The target is an NlpC/P60 domain-containing protein, possibly just one domain of it: MDSGRSPGDHARGAARQGAYAGGAEAEAGAGVREPGGGADRVTERLPAEFWATPYVGRRYPGSRSVAERPGLAEGANCQLFAYAVLAHFGLHVPAWRSSDLWADTERSVRVRTPEPLDLALFNRADDAWGAHVGVVAGEGLVLHLCAEVGRPAVWPPGAFAARERYRTLLGHKRLRAS

The starting binder is an antibody Fv with heavy (HC) and light (LC) variable domains: VH: QVQLQHSGGGLEQPGGSLRISCAASGFDFDDTFMSWVRQAPGKGLQWVSTITPDGSFAHYADSVRGRFTVSRDTSKNMVYLQMNSLRVEDTALYYCVKELAVFDFWGQGTLVTVSS VL: DIQMTQSPATLSVSPGETVTLSCRASQSIAFALAWYRHKAGQAPMILVSGARILESGAPARFSGSGYGTEFTLTITSLQSEDFAVYYCLQQFGLADTFGQGTKVEVK

This is the structural model for those sequences.
């Protein structure tokens, strides 16, 4: 897990995959087709190159590696990936760490009811420092890139809750329209 | 250039144990997932196990969970697969595989044979 | 686990032909699919990732297509090295799953 340049999360370039089984929640998340879910079906409209993005913890927003080689071709941490997904849909997120994202009130707003393209924040506790960031993909599902899996995944809430690293959902952030 | 050098294959009896190894070079091992994939004689490819870059998580196919243990040693750029309680159906060519989102480079494999 | 089914099991074709191989997932895997060519006596080689992205080093005659549950690999103008077994792989779930393979053999 990783929140970009937070000292604790920055030092951690890897994650865990043992608790998230490819069980029913992953299968349900991956296989759900809903009527009227066009643009709100983030995964359906996301270009194929996003799905080949490897997890690379040192490639967080604002890192030297990203400044030198922008984009996802060299891999991403959770935030760089999430922000790139939003950018694809026209929503531009500054190179924030998770704590800056959570604290911001100028370009984003905390929302109680998540909608597609909102950002979801998870951590071990109610602490935005080092929080994991994913993209709401609809139907309660979250698209994310984590060190535990090493490639993009779509998880239901139960998969996050089952892991100590993600057991606390801090909440959701919605980017204001430009 | 990426290199994955296998060692440690051989013959064992059912119920026995064997450890196979893979030495990695030519890429950033500390940032890379490593996987084992096997192919039994006359059969297709089967994923066996994956280990995270820092070794904090390991995942296993159902057929080997509880019997096989994947590990890595970052200081030596080594990946290991400890195979316990071997069965005849574990007979296969075992590939060490570099993984950055996909299996992008494969070693030549090492043969493990389990027979009475 | 997500099941991957390839068809046909075997394809007998002549050099220079264009062929299309199919792979079906038991549930949606979005674009999380890769294609591999496995020639006898050699390690598997990645051809396509993300369902549609031709990998570095893969010949331009290969192309991938699909999303969700239905995927194809097209090989235009088959070369001698293309007579091999082809595997699709899903890496959407925690358990990675290969299809059973399609053998492409000379007619």
């Amino acid at each position: 897990m990783d929140s970009g340049r937070s000292p604790g999360d920055h030092a951690r370039g890897a994650a865990r995959q043992g608790a998230y089984a490819g069980g029913a929640e992953a299968e349900a998340g991956a296989g759900v087709r809903e009527p009227g879910g066009g643009a709100d079906r983030v995964t359906e409209r996301l270009p194929a190159e996003f799905w080949a993005t490897p997890y690379v913890g040192r490639r967080y927003p604002g890192s030297r590696s990203v400044a030198e080689r922008p984009g996802l071709a060299e891999g991403a941490n959770c935030q760089l990936f999430a922000y790139a997904v939003l950018a694809h849909f026209g929503l531009h997120v500054p190179a924030w760490r998770s704590s800056d994202l959570w604290a911001d009130t100028e370009r984003s707003v905390r929302v109680r009811t998540p909608e597609p393209l909102d950002l979801a924040l998870f951590n071990r506790a109610d602490d935005a420092w080092g929080a994991h960031v994913g993209v709401v993909a609809g139907e309660g599902l979250v698209l994310h890139l984590c060190a535990e899996v090493g490639r993009p995944a779509v998880w239901p809430p139960g998969a996050f809750a089952a892991r100590e690293r993600y057991r606390t959902l801090l909440g959701h952030k919605r980017l204001r329209a430009s | 250039q990426v290199q994955l050098q296998h060692s440690g294959g051989g013959l064992e009896q059912p119920g026995g144990s064997l450890r196979i190894s893979c030495a990695a070079s030519g890429f950033d091992f500390d940032d890379t997932f490593m996987s084992w994939v096997r192919q039994a004689p006359g059969k297709g490819l089967q994923w066996v196990s994956t280990i995270t870059p820092d070794g904090s998580f390991a995942h296993y196919a159902d057929s080997v969970r509880g019997r096989f243990t994947v590990s890595r040693d970052t200081s030596k750029n080594m990946v290991y697969l400890q195979m316990n309680s071997l069965r005849v159906e574990d007979t296969a060519l075992y590939y060490c595989v570099k993984e950055l989102a996909v299996f992008d480079f494969w070693g030549q494999g090492t043969l493990v044979t389990v027979s009475s | 686990d997500i099941q991957m089914t390839q068809s046909p099991a075997t394809l007998s074709v002549s050099p220079g032909e264009t062929v299309t191989l199919s792979c079906r997932a038991s549930q949606s895997i979005a674009f999380a699919l890769a294609w591999y060519r496995h020639k006898a006596g050699q390690a598997p080689m990645i051809l396509v990732s993300g369902a549609r992205i031709l990998e570095s080093g893969a010949p331009a005659r290969f192309s991938g297509s699909g999303y969700g549950t239905e995927f194809t690999l097209t090989i235009t103008s088959l070369q001698s090295e293309d007579f091999a077994v082809y595997y699709c792989l899903q890496q959407f779930g925690l358990a990675d799953t290969f299809g059973q393979g399609t053998k492409v053999e000379v007619k």

Numbering runs sequentially along each chain. The site includes the target's partly helical Thr43–Arg58 stretch and its Ala147–Val154 segment, which is mostly loop. Every structure and binding outcome here comes from computation, not experiment. Each candidate is made from, and compared with, the running best, initially the starting design.

What does LC Q91L do? LC Gln91, in CDR-L3, rests against target Arg151 and hydrogen-bonds to it through the backbone. The mutation is predicted to be helpful and becomes part of the running best. Leucine keeps both contacts as the binder settles differently. Its nonpolar side chain may better suit the aliphatic stem of the arginine.

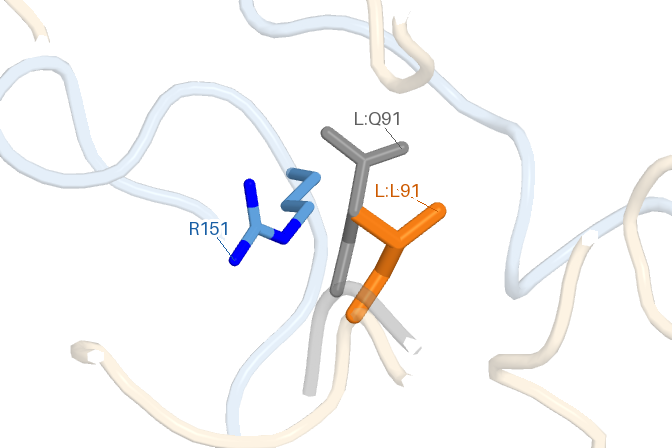
LC Q91L beside target Arg151, with the old side chain gray, the new one orange and target residues blue. Throughout, dashed lines are the polar contacts of just the one model drawn; the text follows the consensus of the predictions, so the two can differ.

How does HC D31R fare? HC Asp31, in CDR-H1, began in a salt bridge with target Arg58 but only grazes it in the running best. The result is a large predicted loss. The new arginine lies against Arg58, so repulsion between like charges is the likely cause.

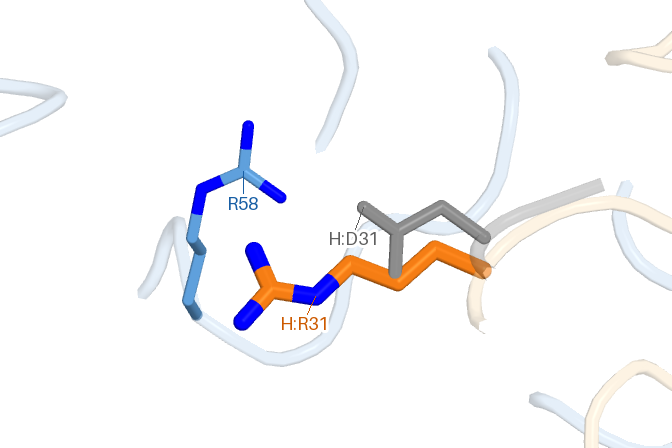
HC D31R with target Arg58.

What happens with HC F33H? HC Phe33, also in CDR-H1, lies on target Val149 and Gly150. The swap is predicted to be neutral and is not kept. Histidine retains Val149 and hydrogen-bonds to the backbone of target Ala147 and Glu148, while HC His59 gains a bond to Glu148. These bonds may only offset the cost of taking polar groups out of water.

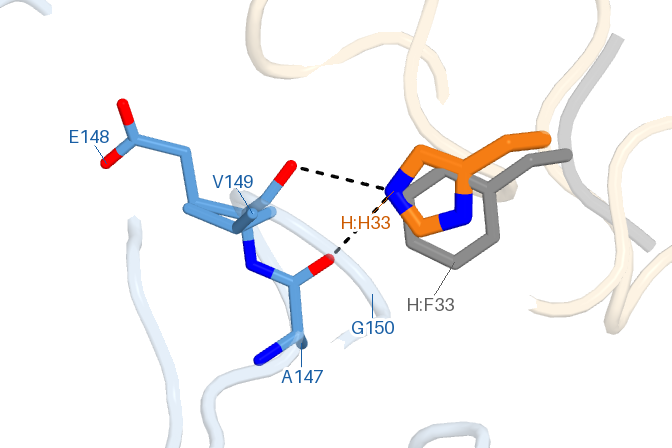
HC F33H with target Ala147, Glu148, Val149 and Gly150.

What comes of LC F31G? The ring of LC Phe31, in CDR-L1, sits against target Ala48 and Trp51. Predicted affinity is about the same, so phenylalanine stays. Glycine hardly reaches Trp51, but the binder repositions and the framework residue LC Tyr67 hydrogen-bonds to that tryptophan, perhaps compensating for the missing ring.

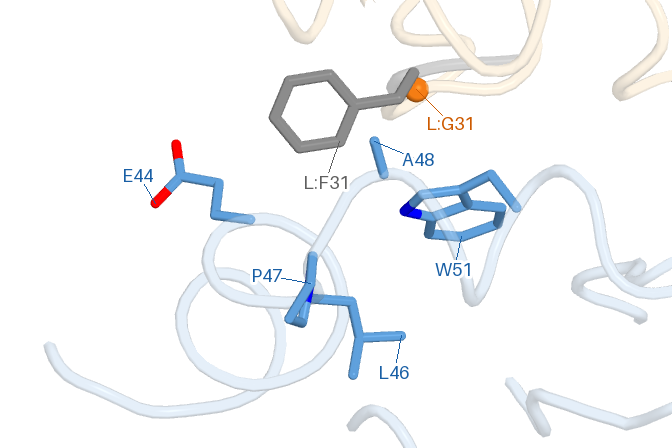
LC F31G with target Glu44, Leu46, Pro47, Ala48 and Trp51.

How does HC D31E compare? HC Asp31 still makes only glancing contact with target Arg58. The mutation is predicted to be harmless but brings no clear gain, and it is set aside. The longer glutamate forms a salt bridge with Arg58. Together with the arginine result, this suggests that avoiding repulsion matters more here than securing an ion pair.

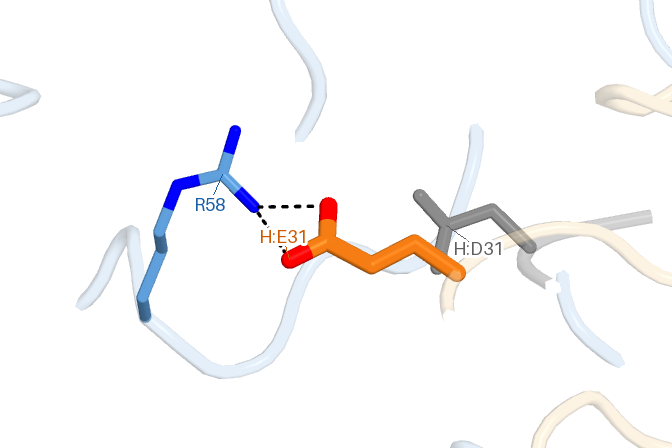
HC D31E with target Arg58.

What is the effect of LC L91Y? LC Leu91 has side-chain contact and a backbone hydrogen bond with target Arg151. Predicted affinity is lower with tyrosine, and leucine remains. Both Arg151 contacts survive, but the binder moves and HC Ala101 loses touch with target Ala52. The larger ring may crowd a space that leucine fits.

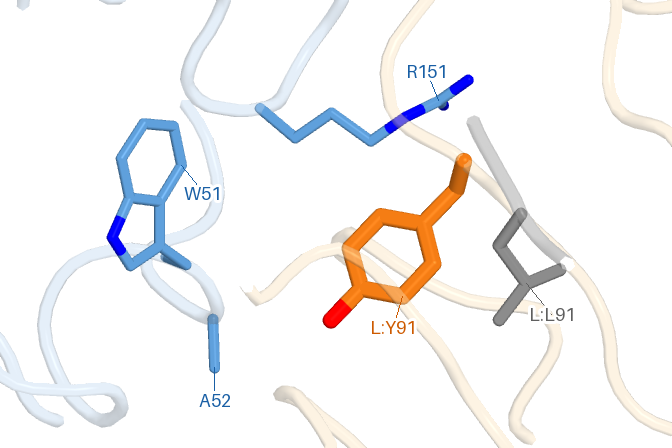
LC L91Y with target Trp51, Ala52 and Arg151.

What about HC A101S? HC Ala101, in CDR-H3, nestles against target Ala52 and Pro54. This mutation is predicted to be strongly deleterious. Serine hydrogen-bonds to the backbone of Ala52 and still touches that residue, but loses Pro54. The spot probably suits a small nonpolar group, with little room for an added hydroxyl.

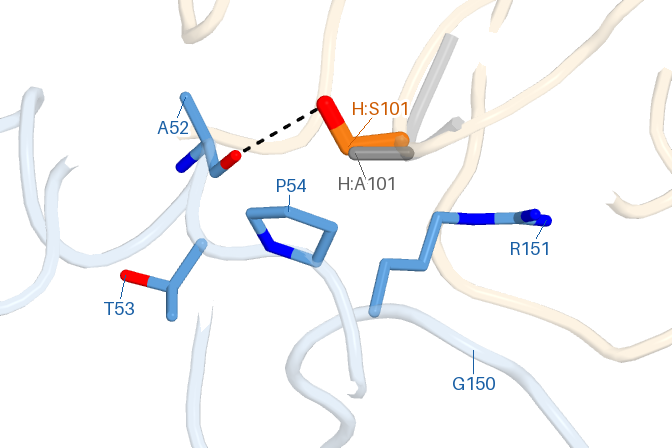
HC A101S with target Ala52, Thr53, Pro54, Gly150 and Arg151.

Where does HC E99N lead? HC Glu99, in CDR-H3, forms a salt bridge with target Arg151. The candidate shows a predicted gain and becomes the running best. Asparagine makes no lasting contact with the target, and HC Ala101 loses its contact with target Ala52, so the contacts do not explain the gain. Possibly, with LC Asp96 available to pair with Arg151, burying another acid costs more than it returns.

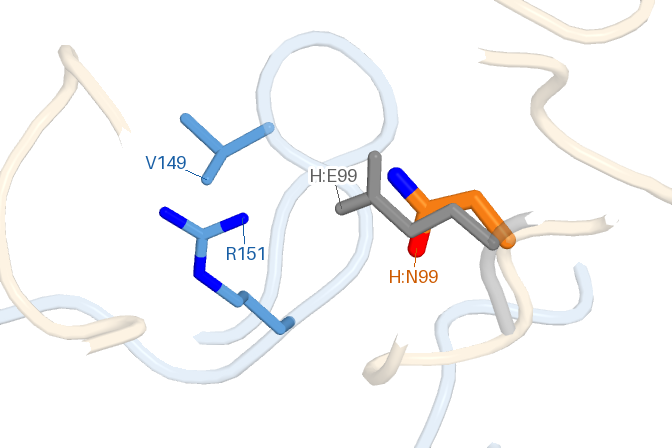
HC E99N with target Val149 and Arg151.

What does HC S56W do? HC Ser56, in CDR-H2, initially hydrogen-bonded to target Arg12 but now has no consistent partner. Predicted affinity is essentially unchanged, and serine is retained. Tryptophan finds no stable contact either, although LC Ile53 picks up target Ala48. Position 56 probably lies outside the main interface.

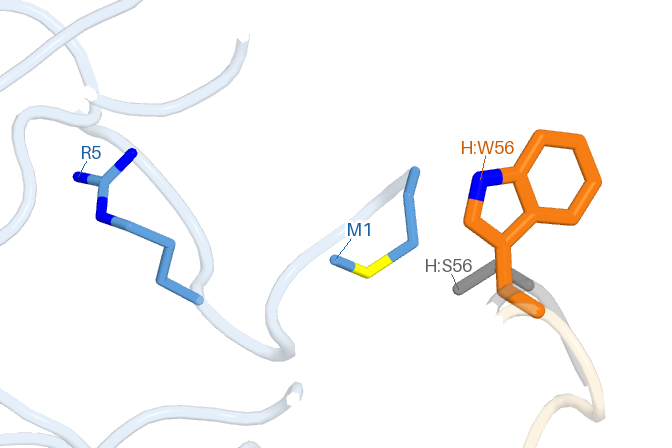
HC S56W with target Met1 and Arg5.

How does LC F31G fare with HC Asn99 in place? LC Phe31 now covers target Pro47, Ala48 and Trp51. This time the mutation is predicted to be beneficial, and it joins the running best. Glycine only brushes Trp51, but LC Tyr67 gains hydrogen bonds to Trp51 and the backbone of target Leu46, and HC Ala101 regains target Ala52. Removing the ring may let the binder seat more closely. The earlier neutral result differed only in having HC Glu99, which suggests that a mutation's value depends on its background.

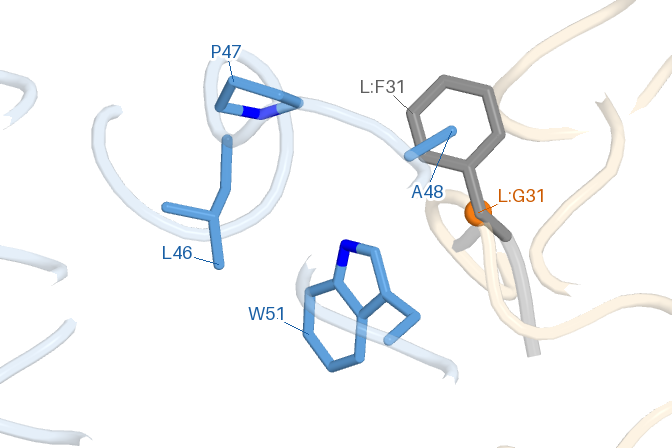
LC F31G with target Leu46, Pro47, Ala48 and Trp51.

And HC F33H in the present background? HC Phe33 lies across target Glu148, Val149 and Gly150. The change is again predicted to be neutral and is left out. As before, histidine touches Val149 and bonds to the backbone of Ala147 and Glu148, while HC His59 bonds to Glu148. Polar contacts seem to substitute about evenly for the phenyl ring's packing.

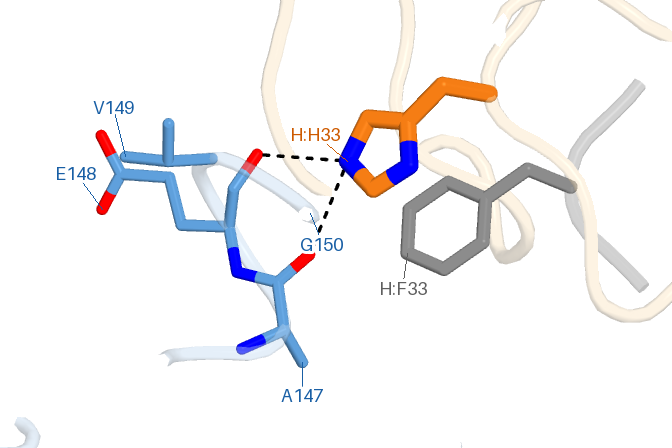
HC F33H with target Ala147, Glu148, Val149 and Gly150.

What follows from HC T52S? HC Thr52, in CDR-H2, leans on target Glu148. There is no clear predicted gain or loss, so threonine stays. Serine just skims target Ala147, while HC Phe57 comes to rest on that alanine, perhaps making up for the lost methyl group.

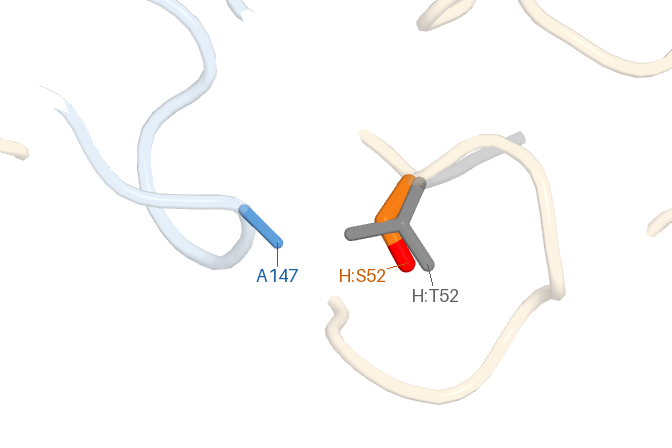
HC T52S with target Ala147, the old binder laid onto the new pose.

What happens with LC G31P? LC Gly31 is only lightly in touch with target Trp51. Predicted affinity is much lower, and the candidate is dropped. Proline presses on Trp51, but LC Tyr67 loses its packing and hydrogen bond there, and trades its bond to the Leu46 backbone for one to the backbone of target Glu44. The rigid ring probably disturbs the seating that glycine allows.

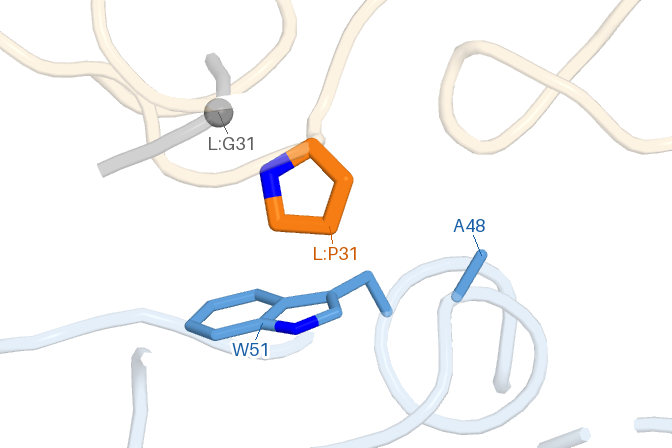
LC G31P with target Ala48 and Trp51.

How does HC F33Y compare? HC Phe33 still spans target Glu148, Val149 and Gly150. Tyrosine is predicted to be harmless, with no advantage, and is not adopted. It contacts target Ala147 and Gly150 and hydrogen-bonds to the Ala147 backbone. As with histidine, a new bond seems merely to balance lost packing.

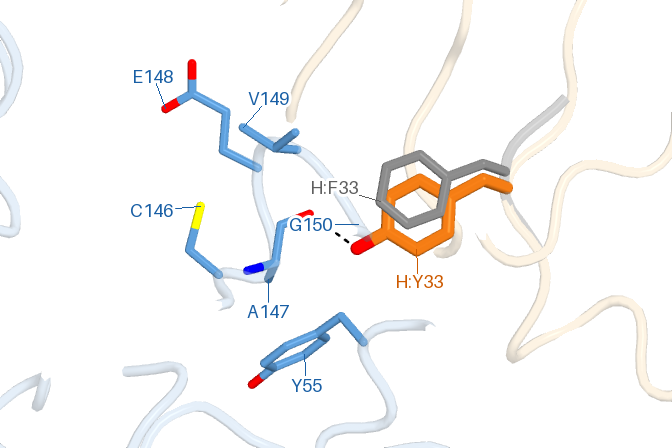
HC F33Y with target Tyr55, Cys146, Ala147, Glu148, Val149 and Gly150.

What is the effect of HC A101V? HC Ala101 fits against target Ala52 and Pro54. The mutation is predicted to be very harmful, so alanine remains. Valine keeps both contacts and also reaches target Arg151, but the binder shifts and LC Tyr67 no longer packs against target Trp51. Since polar serine and nonpolar valine both fare badly, limited space is the likeliest shared cause.

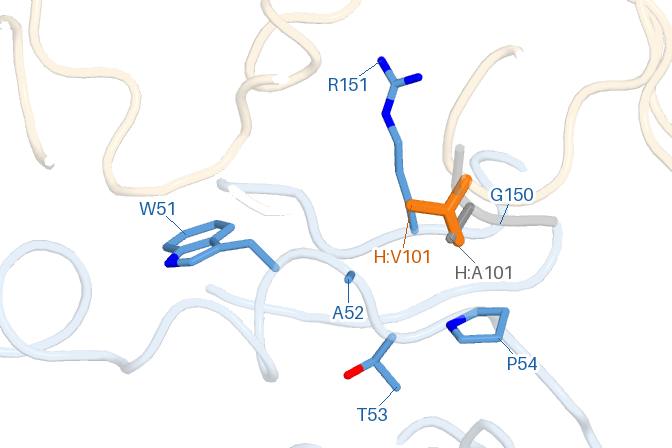
HC A101V with target Trp51, Ala52, Thr53, Pro54, Gly150 and Arg151.

The best design overall carries LC Q91L + HC E99N + LC F31G. Its interface is modelled with confidence, and its predicted affinity is far higher than at the start: VH: QVQLQHSGGGLEQPGGSLRISCAASGFDFDDTFMSWVRQAPGKGLQWVSTITPDGSFAHYADSVRGRFTVSRDTSKNMVYLQMNSLRVEDTALYYCVKNLAVFDFWGQGTLVTVSS VL: DIQMTQSPATLSVSPGETVTLSCRASQSIAGALAWYRHKAGQAPMILVSGARILESGAPARFSGSGYGTEFTLTITSLQSEDFAVYYCLQLFGLADTFGQGTKVEVK

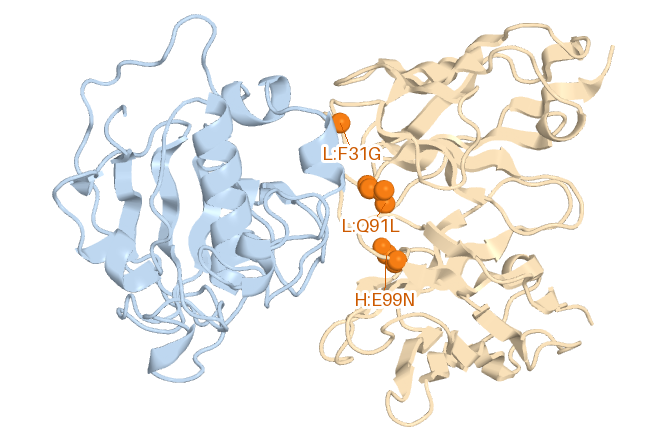
The whole final complex, with the target pale blue, the binder pale orange and side chains that differ from the start as orange spheres.

So what does this target want from a binder? Around target Arg151, the predictions favor leucine over glutamine or tyrosine at LC 91, and asparagine over glutamate at HC 99. The arginine is held by backbone hydrogen bonds from LC Leu91 and Gly93 and a salt bridge from LC Asp96.

Around target Trp51, they favor glycine at LC 31, at least alongside HC Asn99. LC Ala30, Ala32, Tyr67 and Phe92 surround that tryptophan in the model, though none was varied. Target Ala52 and Pro54 are best met by a small alanine at HC 101, with HC Leu100 also resting on Pro54.

The predictions are more tolerant along target Ala147–Gly150, accepting phenylalanine, histidine or tyrosine at HC 33 and threonine or serine at HC 52. Either acid suits HC 31, opposite target Arg58. They argue against a positive charge there, proline at LC 31, and even modest enlargement of HC Ala101.